Mutating a nanobody against a STAS domain-containing protein

The starting design is a nanobody of 124 residues, modelled against a STAS domain-containing protein from Algiphilus sp. It sits across a target helix, with all three of its CDR loops making contact. Nothing here has been tested at the bench: the structures and the changes in binding all come from computation.

Target sequence, possibly one domain of the protein: MPVESDVTSASITLPADLHMGGIDSLRQTLVAHVEEQGPLTLDGGAVDRVSTAGLQLLVVFFRDRMLVERSTQWTRISDPLRDAVHWLGLADHLALSSHSPLPQS

Starting nanobody: QVQLQESGGGLVQAGGSLRLSCAASEHLDDTNPTGWFRQAPGKEREFVAAILWLGDRTYYADSVKGRFTISRDNAKRTQYLQMSSLKPEDTAVYYCAATRLGGYGGGFGEGFYWGQGTQVTVSS

Predicted complex (target, then binder):
Amino acid sequence: MPVESDVTSASITLPADLHMGGIDSLRQTLVAHVEEQGPLTLDGGAVDRVSTAGLQLLVVFFRDRMLVERSTQWTRISDPLRDAVHWLGLADHLALSSHSPLPQS
Amino acid sequence: QVQLQESGGGLVQAGGSLRLSCAASEHLDDTNPTGWFRQAPGKEREFVAAILWLGDRTYYADSVKGRFTISRDNAKRTQYLQMSSLKPEDTAVYYCAATRLGGYGGGFGEGFYWGQGTQVTVSS
């Protein structure tokens, strides 16, 4: 895994609010990074509120990047985010299947 | 579950044009983008073009930029690849692809639904 001192890696820290108040900001951030050529990591550790619309944006982000053969990985996932992903059956769409590390409850 | 059908391939002279079509089944939702890949004899399948959902942006392999144009008609569930200024090195089987639910963690090709392919042959 290429995290080295002289390599710039791309990372997105998700905001606490992936609900109505944060959706436009999330969309803009995701659009800005969708074509990032190097590996991209997402930090979801601060996520406190999440809506179906917020999760759908993330799913589409992962799909777009997969179509152009770019890797996208999570570094952290908050309990609210993990729960919403599992309740809506989106774990496989977001690379959070049973083979991925998930926070313990 | 998802069915993709390519059409429009054929034999064309260098410098000529072709338009490929990819029709998708009713089971492909609007958030599941489709794109094009191609495979030349003796080579691995390679990315050609896609329409990214976020930002409504097109993305092309360097080898086809400026010559190929991808477009989409959502009402017909059909994606098009307009190919111009064709070269002999564009000779390949062209595949339409869509991302597959749960496709992460697999090797190349396992993350996609693939059509049967359509042959494009560019003569010099």

Residues are numbered sequentially along each chain, without an antibody numbering scheme. In CDR1, Asp29 forms a salt bridge with the target's Arg63, and Pro33 rests against Arg63 and Leu67. In CDR2, the backbones of Trp53 and Leu54 hydrogen-bond to the target's Asp64, Leu54 nestles among its Leu30, Val31, Val60 and Phe61, and Arg57 pairs with its Glu35. In CDR3, Thr99 and Phe112 cover the target's Met66 and Leu67, while Tyr104 lies against its Phe62, Met66 and Ala95. Each mutant is compared with its parent, the best design up to that point.

1. Is binding to the target diminished in the L52K/W53M mutant? Prediction: Yes, greatly diminished. In the parent's CDR2, Leu52 touches the target's Val34 and Asp64, and Trp53 lies against Val60 while its backbone bonds to Asp64. The mutant cannot be placed reliably on the target. A charged lysine may be a poor substitute for leucine beside Val34, but the two mutations are not tested apart. Neither is kept.

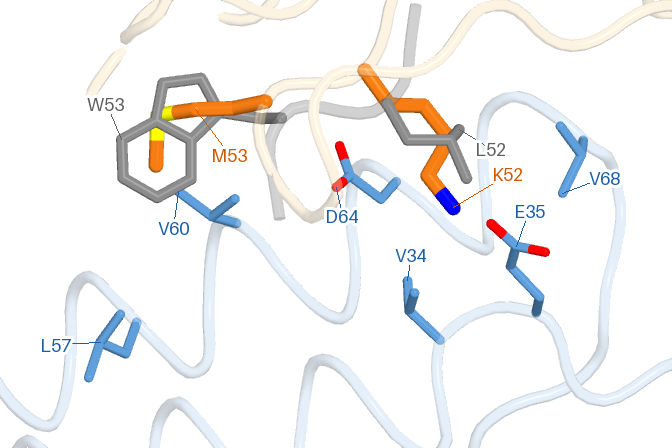
L52K/W53M near the target's Val34, Val60 and Asp64, with old side chains in gray, new ones in orange and target residues in blue. Each close-up shows one of several predicted models, with close polar atoms joined by dashes; the text goes by what most predictions agree on, which may be fewer bonds.

2. Could G35F boost the nanobody's affinity for the target? Prediction: No, it likely reduces binding sharply. Gly35, in CDR1, only grazes the target's Leu67, and with phenylalanine there the model finds no convincing complex. A light contact need not mean spare room: glycine may be what lets the target helix come so close. Gly35 stays.

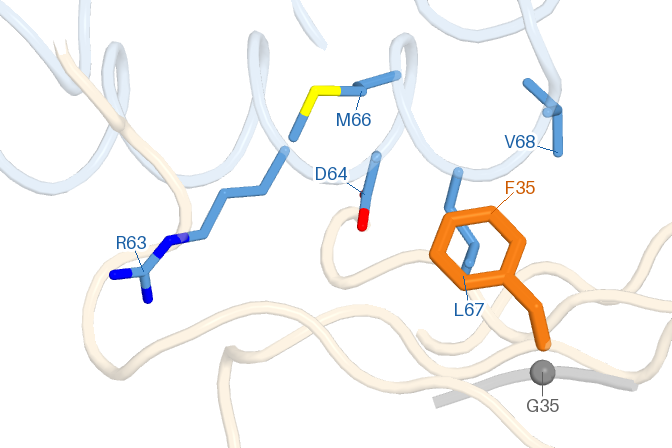
G35F overlaid on the parent's pose, with the target's Arg63, Asp64, Met66, Leu67 and Val68.

3. What happens to binding if we go with G35S? Prediction: Binding gets weaker. Ser35 brushes the target's Leu67 much as glycine does, but the binder's Pro33 loses Arg63 and Leu67, and its Ala50 also loses Leu67. A new contact from the binder's Tyr104 to the target's His93 does not compensate. Even a small side chain seems to disturb the fit around Leu67, and the parent is retained.

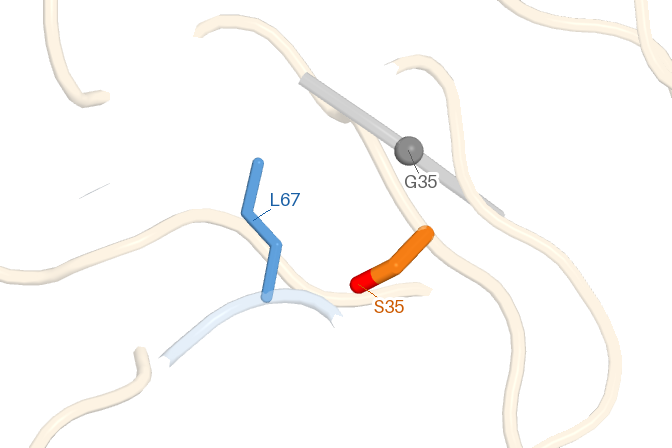
G35S beside the target's Leu67.

4. Does W53L make the nanobody bind the target better? Prediction: Yes, binding goes up. Like the tryptophan it replaces in CDR2, Leu53 leans on the target's Val60 and bonds to Asp64 through its backbone. The large ring is evidently dispensable, though the unchanged contacts do not explain the gain. This mutant becomes the parent.

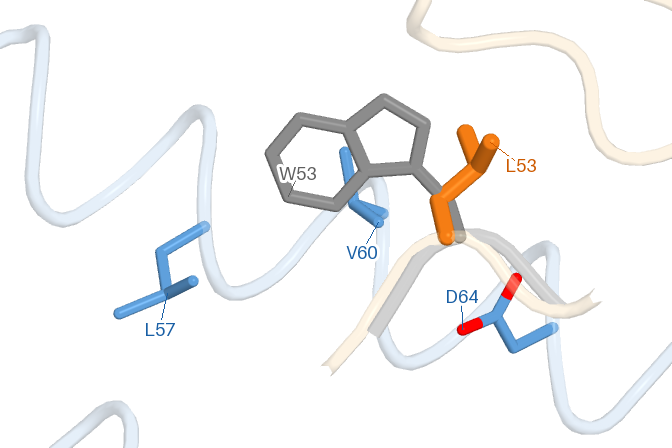
W53L with the target's Leu57, Val60 and Asp64.

5. How does binding shift, if at all, with G35F now that Leu53 is in place? Prediction: It shifts steeply downward. The glycine's faint contact with the target's Leu67 again gives way to a complex that cannot be modelled with confidence. The change in CDR2 has apparently made no room for a ring here, and the mutation is dropped.

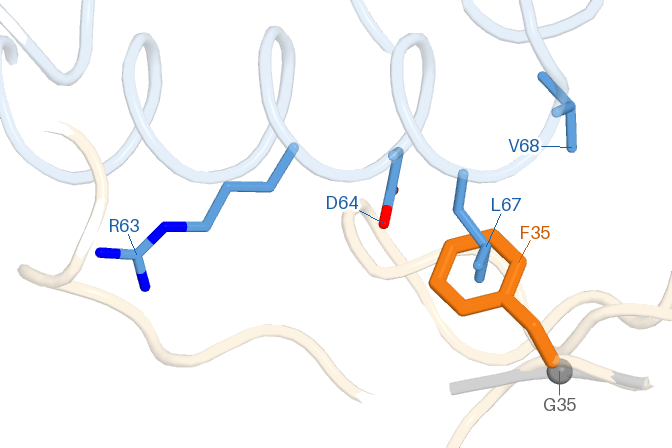
G35F superimposed on the Leu53 parent's pose, near the target's Arg63, Asp64, Leu67 and Val68.

6. Is the P33Y/Y104L mutant a gain, a loss or neutral for binding? Prediction: A large loss. The parent's Pro33 fits against the target's Arg63, Asp64 and Leu67. Tyr33 adds a hydrogen bond to Arg63 but touches neither of the others, and the binder's Thr31 loses its backbone bond to Arg63. In CDR3, Leu104 finds no lasting partner, whereas the tyrosine meets the target's Phe62, Met66 and Ala95. Both loops lose contacts, so either mutation could be responsible, and neither is kept.

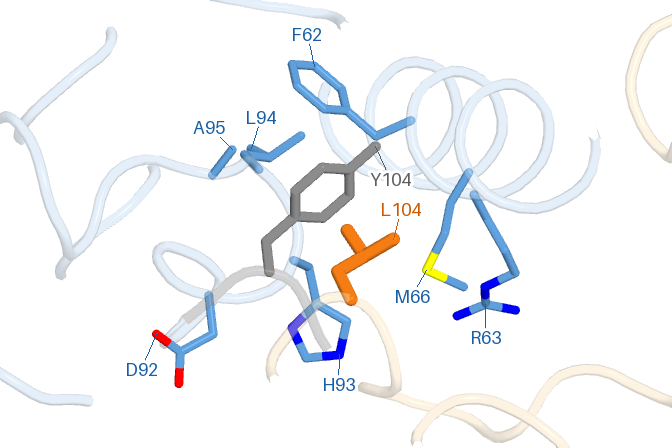
Y104L, one mutation of the pair, with target residues including Phe62, Met66, His93 and Ala95.

7. Is binding diminished in the F112Q mutant? Prediction: Yes, severely. Phe112, in CDR3, covers the target's Met66 and Leu67. Glutamine offers a hydrogen bond to the Met66 backbone instead, the nanobody settles differently, and its Tyr104 leaves the target's Ala95. A polar bond appears to be a poor exchange for shielding two greasy side chains. Phe112 remains.

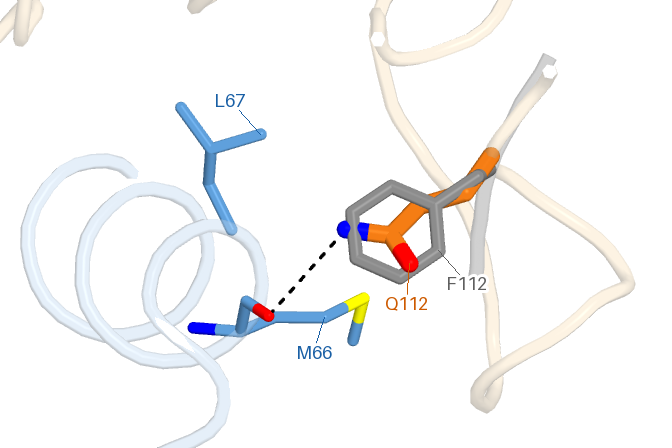
F112Q next to the target's Met66 and Leu67.

8. Could G102V boost affinity for the target? Prediction: Yes, it likely boosts binding. Gly102, in CDR3, just skims the target's Asp92 and His93. Valine reaches Phe62, Met66, His93 and Ala95, and its backbone hydrogen-bonds to the backbones of Asp92 and Ala95. The binder's Asn32, Leu101 and Phe108 also gain contacts with the target's Arg63, Asp92 and Arg70, respectively. The branched side chain probably fills a largely nonpolar hollow and steadies the loop. Val102 is carried forward.

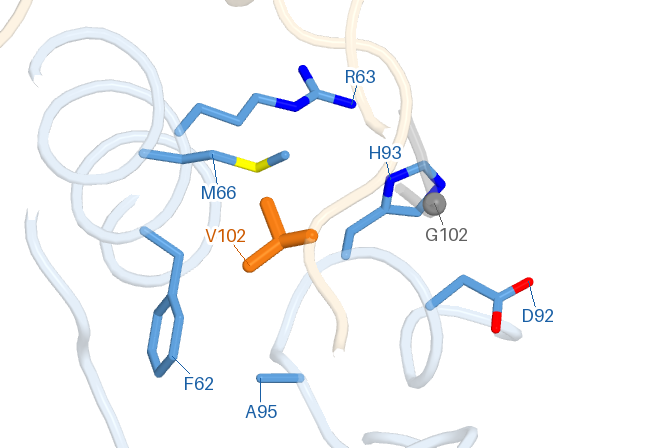
G102V among the target's Phe62, Met66, Asp92, His93 and Ala95, with the parent overlaid on the mutant's pose.

9. What happens to binding with G55V/V102G? Prediction: It is roughly unchanged. In CDR2, Gly55 hardly reaches the target's Val31, while Val55 meets both Val31 and Val34. Restoring Gly102 gives up the valine's contacts and backbone bonds, leaving a light touch on the target's Asp92. The nanobody repositions: its Leu101 gains His93, while its Pro33, Leu52 and Leu53 lose Asp64, Val34 and Val60, respectively. A gain at position 55 may offset a loss at 102, but that is an inference. The parent stands.

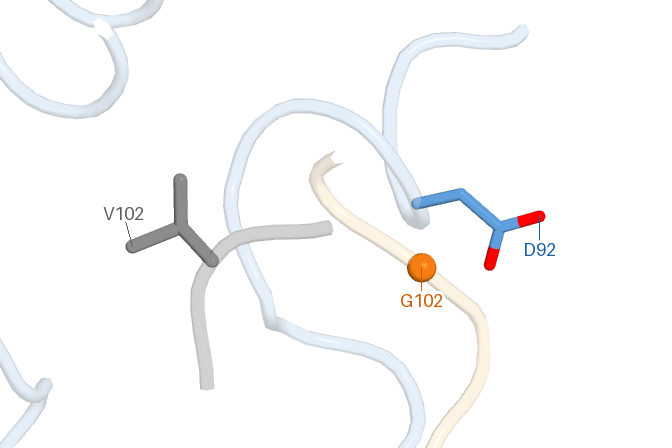
V102G near the target's Asp92, with the parent superimposed on the mutant's pose.

10. Does P33L make the nanobody bind better? Prediction: No, it binds far worse. Pro33 sits against the target's Arg63, Asp64 and Leu67, and the leucine mutant yields no trustworthy binding geometry. Since this mutation comes alone, it shows that a nonpolar side chain is not enough here. Proline's compact ring, or its restraint on the CDR1 backbone, probably matters, and it is retained.

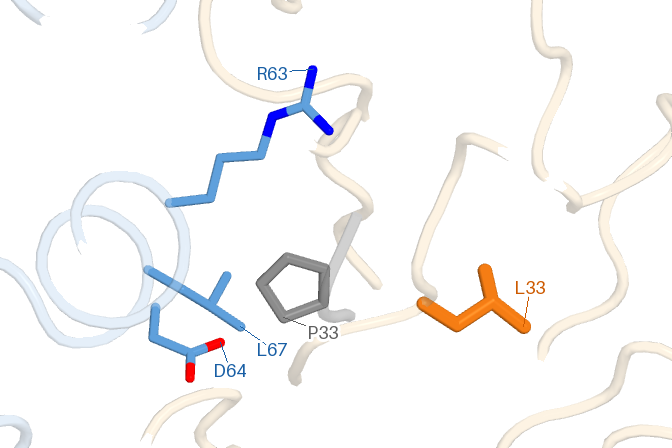
P33L laid over the parent's pose, with the target's Arg63, Asp64 and Leu67.

11. How does binding shift with Y59K/T99V? Prediction: It shifts upward. In CDR2, Tyr59 touches the target's Glu35 and Val68 and hydrogen-bonds to Arg70. Lys59 holds on to Val68 only and brings a positive charge near Arg70, which would normally be unfavorable. In CDR3, Val99 keeps threonine's contacts with the target's Arg63 and Met66 and adds Leu67. Swapping a hydroxyl for a methyl plausibly suits that greasy surface, though neither mutation can be credited alone. Both enter the parent.

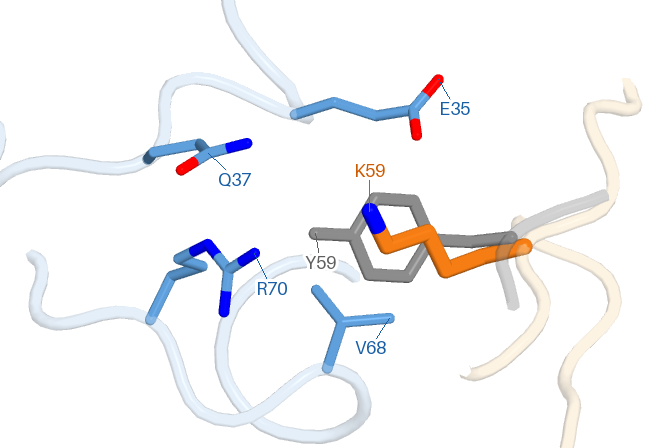
Y59K with the target's Glu35, Gln37, Val68 and Arg70.

12. Is F108R a gain, a loss or neutral? Prediction: Neutral. Phe108, in CDR3, lies against the target's Met66, Glu69 and Arg70, whereas arginine makes only glancing contact with Met66 and forms no salt bridge to Glu69. The ring's contacts seem to contribute little. With no advantage to the mutant, Phe108 stays.

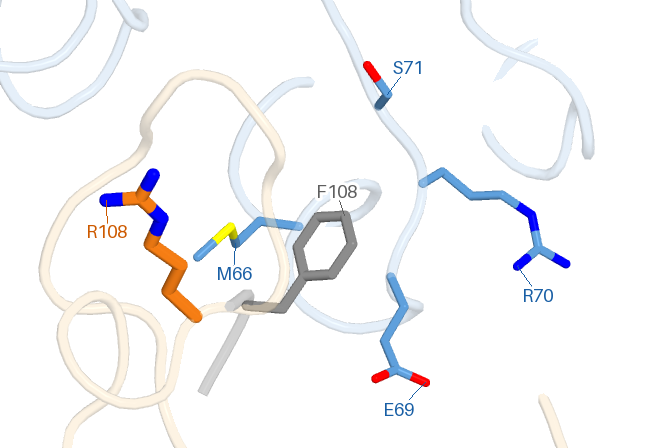
F108R near the target's Met66, Glu69, Arg70 and Ser71.

13. Is binding diminished in the P33I/Y104F mutant? Prediction: Yes, drastically, and no dependable complex emerges. The parent's Pro33 still meets the target's Arg63, Asp64 and Leu67, while its Tyr104 now only brushes the target's Pro101. Given the result with P33L, losing the proline is the likelier cause, although removal of the tyrosine hydroxyl is not tested separately. Both mutations are discarded.

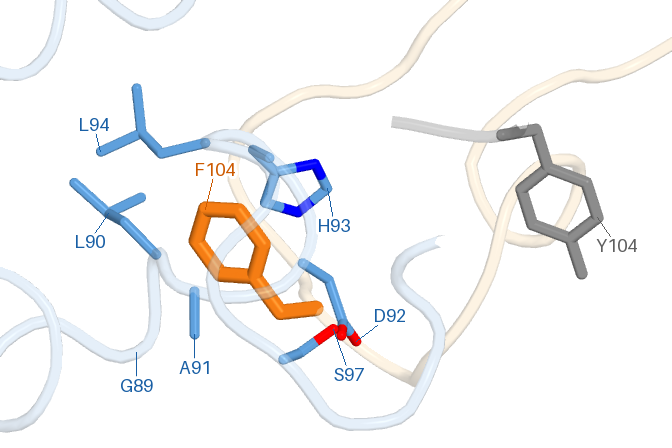
Y104F overlaid on the parent's pose, near target residues Gly89 to Leu94 and Ser97.

14. Could G55T/L101A boost affinity? Prediction: Yes, it likely boosts binding. Thr55 rests against the target's Val31, which glycine scarcely reaches. In CDR3, the binder's Leu101 contacts the target's Asp92, while the shorter Ala101 only grazes Asp92 and Met66. The binder's Val102 gains contact with Met66, although its Pro33, Leu52 and Leu53 lose Asp64, Val34 and Val60, respectively. Filling space at 55 may help, as may removing a greasy side chain from beside an aspartate, but their shares are unknown. The pair is carried forward.

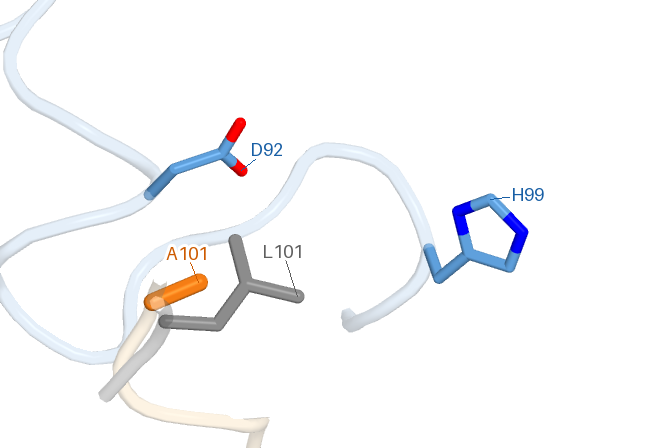
L101A with the target's Asp92 and His99.

15. What happens to binding if we go with L53I? Prediction: Very little; it stays about level. In this parent, Leu53 contributes just its backbone bond to the target's Asp64. Isoleucine preserves that bond and regains contact with Val60, to no evident benefit. Either aliphatic side chain seems to serve, and Leu53 is kept.

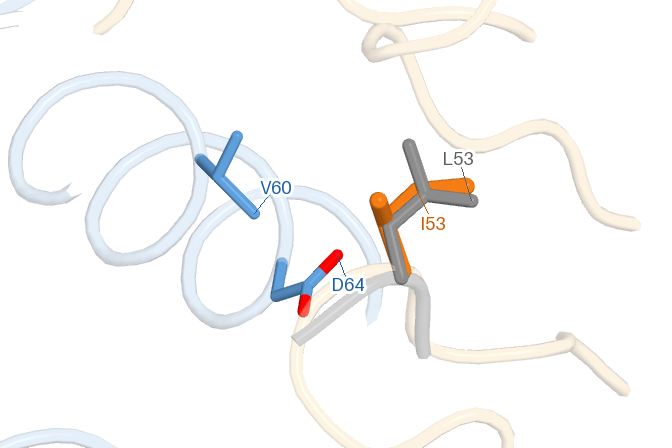
L53I beside the target's Val60 and Asp64.

16. Does A50D make the nanobody bind better? Prediction: No, it binds much worse. Ala50, in CDR2, sits against the target's Leu67, and aspartate finds no stable contact in its place. The nanobody moves: its Thr34 and Leu52 pick up Leu67, and Leu52 also meets Val68, but its Thr31 loses Val60 and both hydrogen bonds to Arg63. The likely reason is the cost of burying a charge against leucine. Ala50 remains.

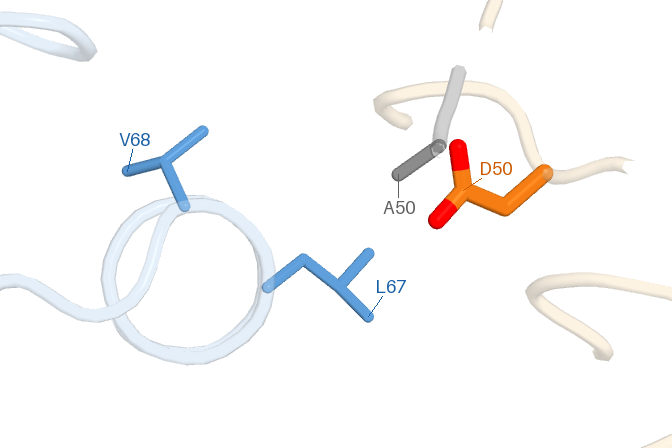
A50D near the target's Leu67 and Val68.

The best design overall is mutant 14, which carries W53L/G55T/Y59K/T99V/L101A/G102V. Its interface is modelled with confidence, and it is predicted to bind far better than the starting nanobody.

Final sequence: QVQLQESGGGLVQAGGSLRLSCAASEHLDDTNPTGWFRQAPGKEREFVAAILLLTDRTKYADSVKGRFTISRDNAKRTQYLQMSSLKPEDTAVYYCAAVRAVGYGGGFGEGFYWGQGTQVTVSS

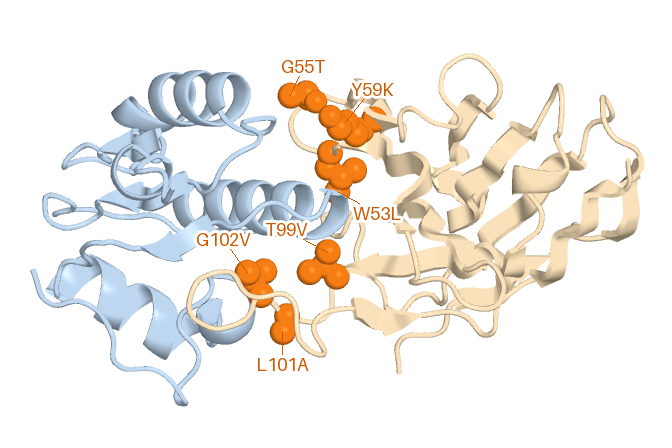
The final complex, with the target in pale blue, the nanobody in pale orange and side chains that differ from the start as orange spheres.

What does this target want from a binder? The predictions favor close, nonpolar cover for its Met66 and Leu67, supplied by the binder's Pro33, Ala50, Val99 and Phe112, with glycine at 35 apparently leaving room for the helix. They also favor a branched nonpolar residue at binder position 102, reaching the target's Phe62, Met66 and His93 while its backbone bonds to Asp92. At position 53, leucine is preferred to tryptophan, and isoleucine does about as well. Thr55, Lys59, Val99 and Ala101 are supported only as members of pairs.

The final model also retains the binder's Leu54 in the target's hydrophobic patch around Val31, Val60 and Phe61, backbone bonds from positions 53 and 54 to Asp64, hydrogen bonds from Thr31 to Arg63, and salt bridges from Asp29 to Arg63 and from Arg57 to Glu35. Leu54, Thr31, Asp29 and Arg57 are never mutated, so their importance is inferred from the structure alone. Position 108 tolerates arginine, but the predictions argue against replacing Pro33, adding a side chain at 35, putting a charge at 50, or trading the ring at 112 for a polar group.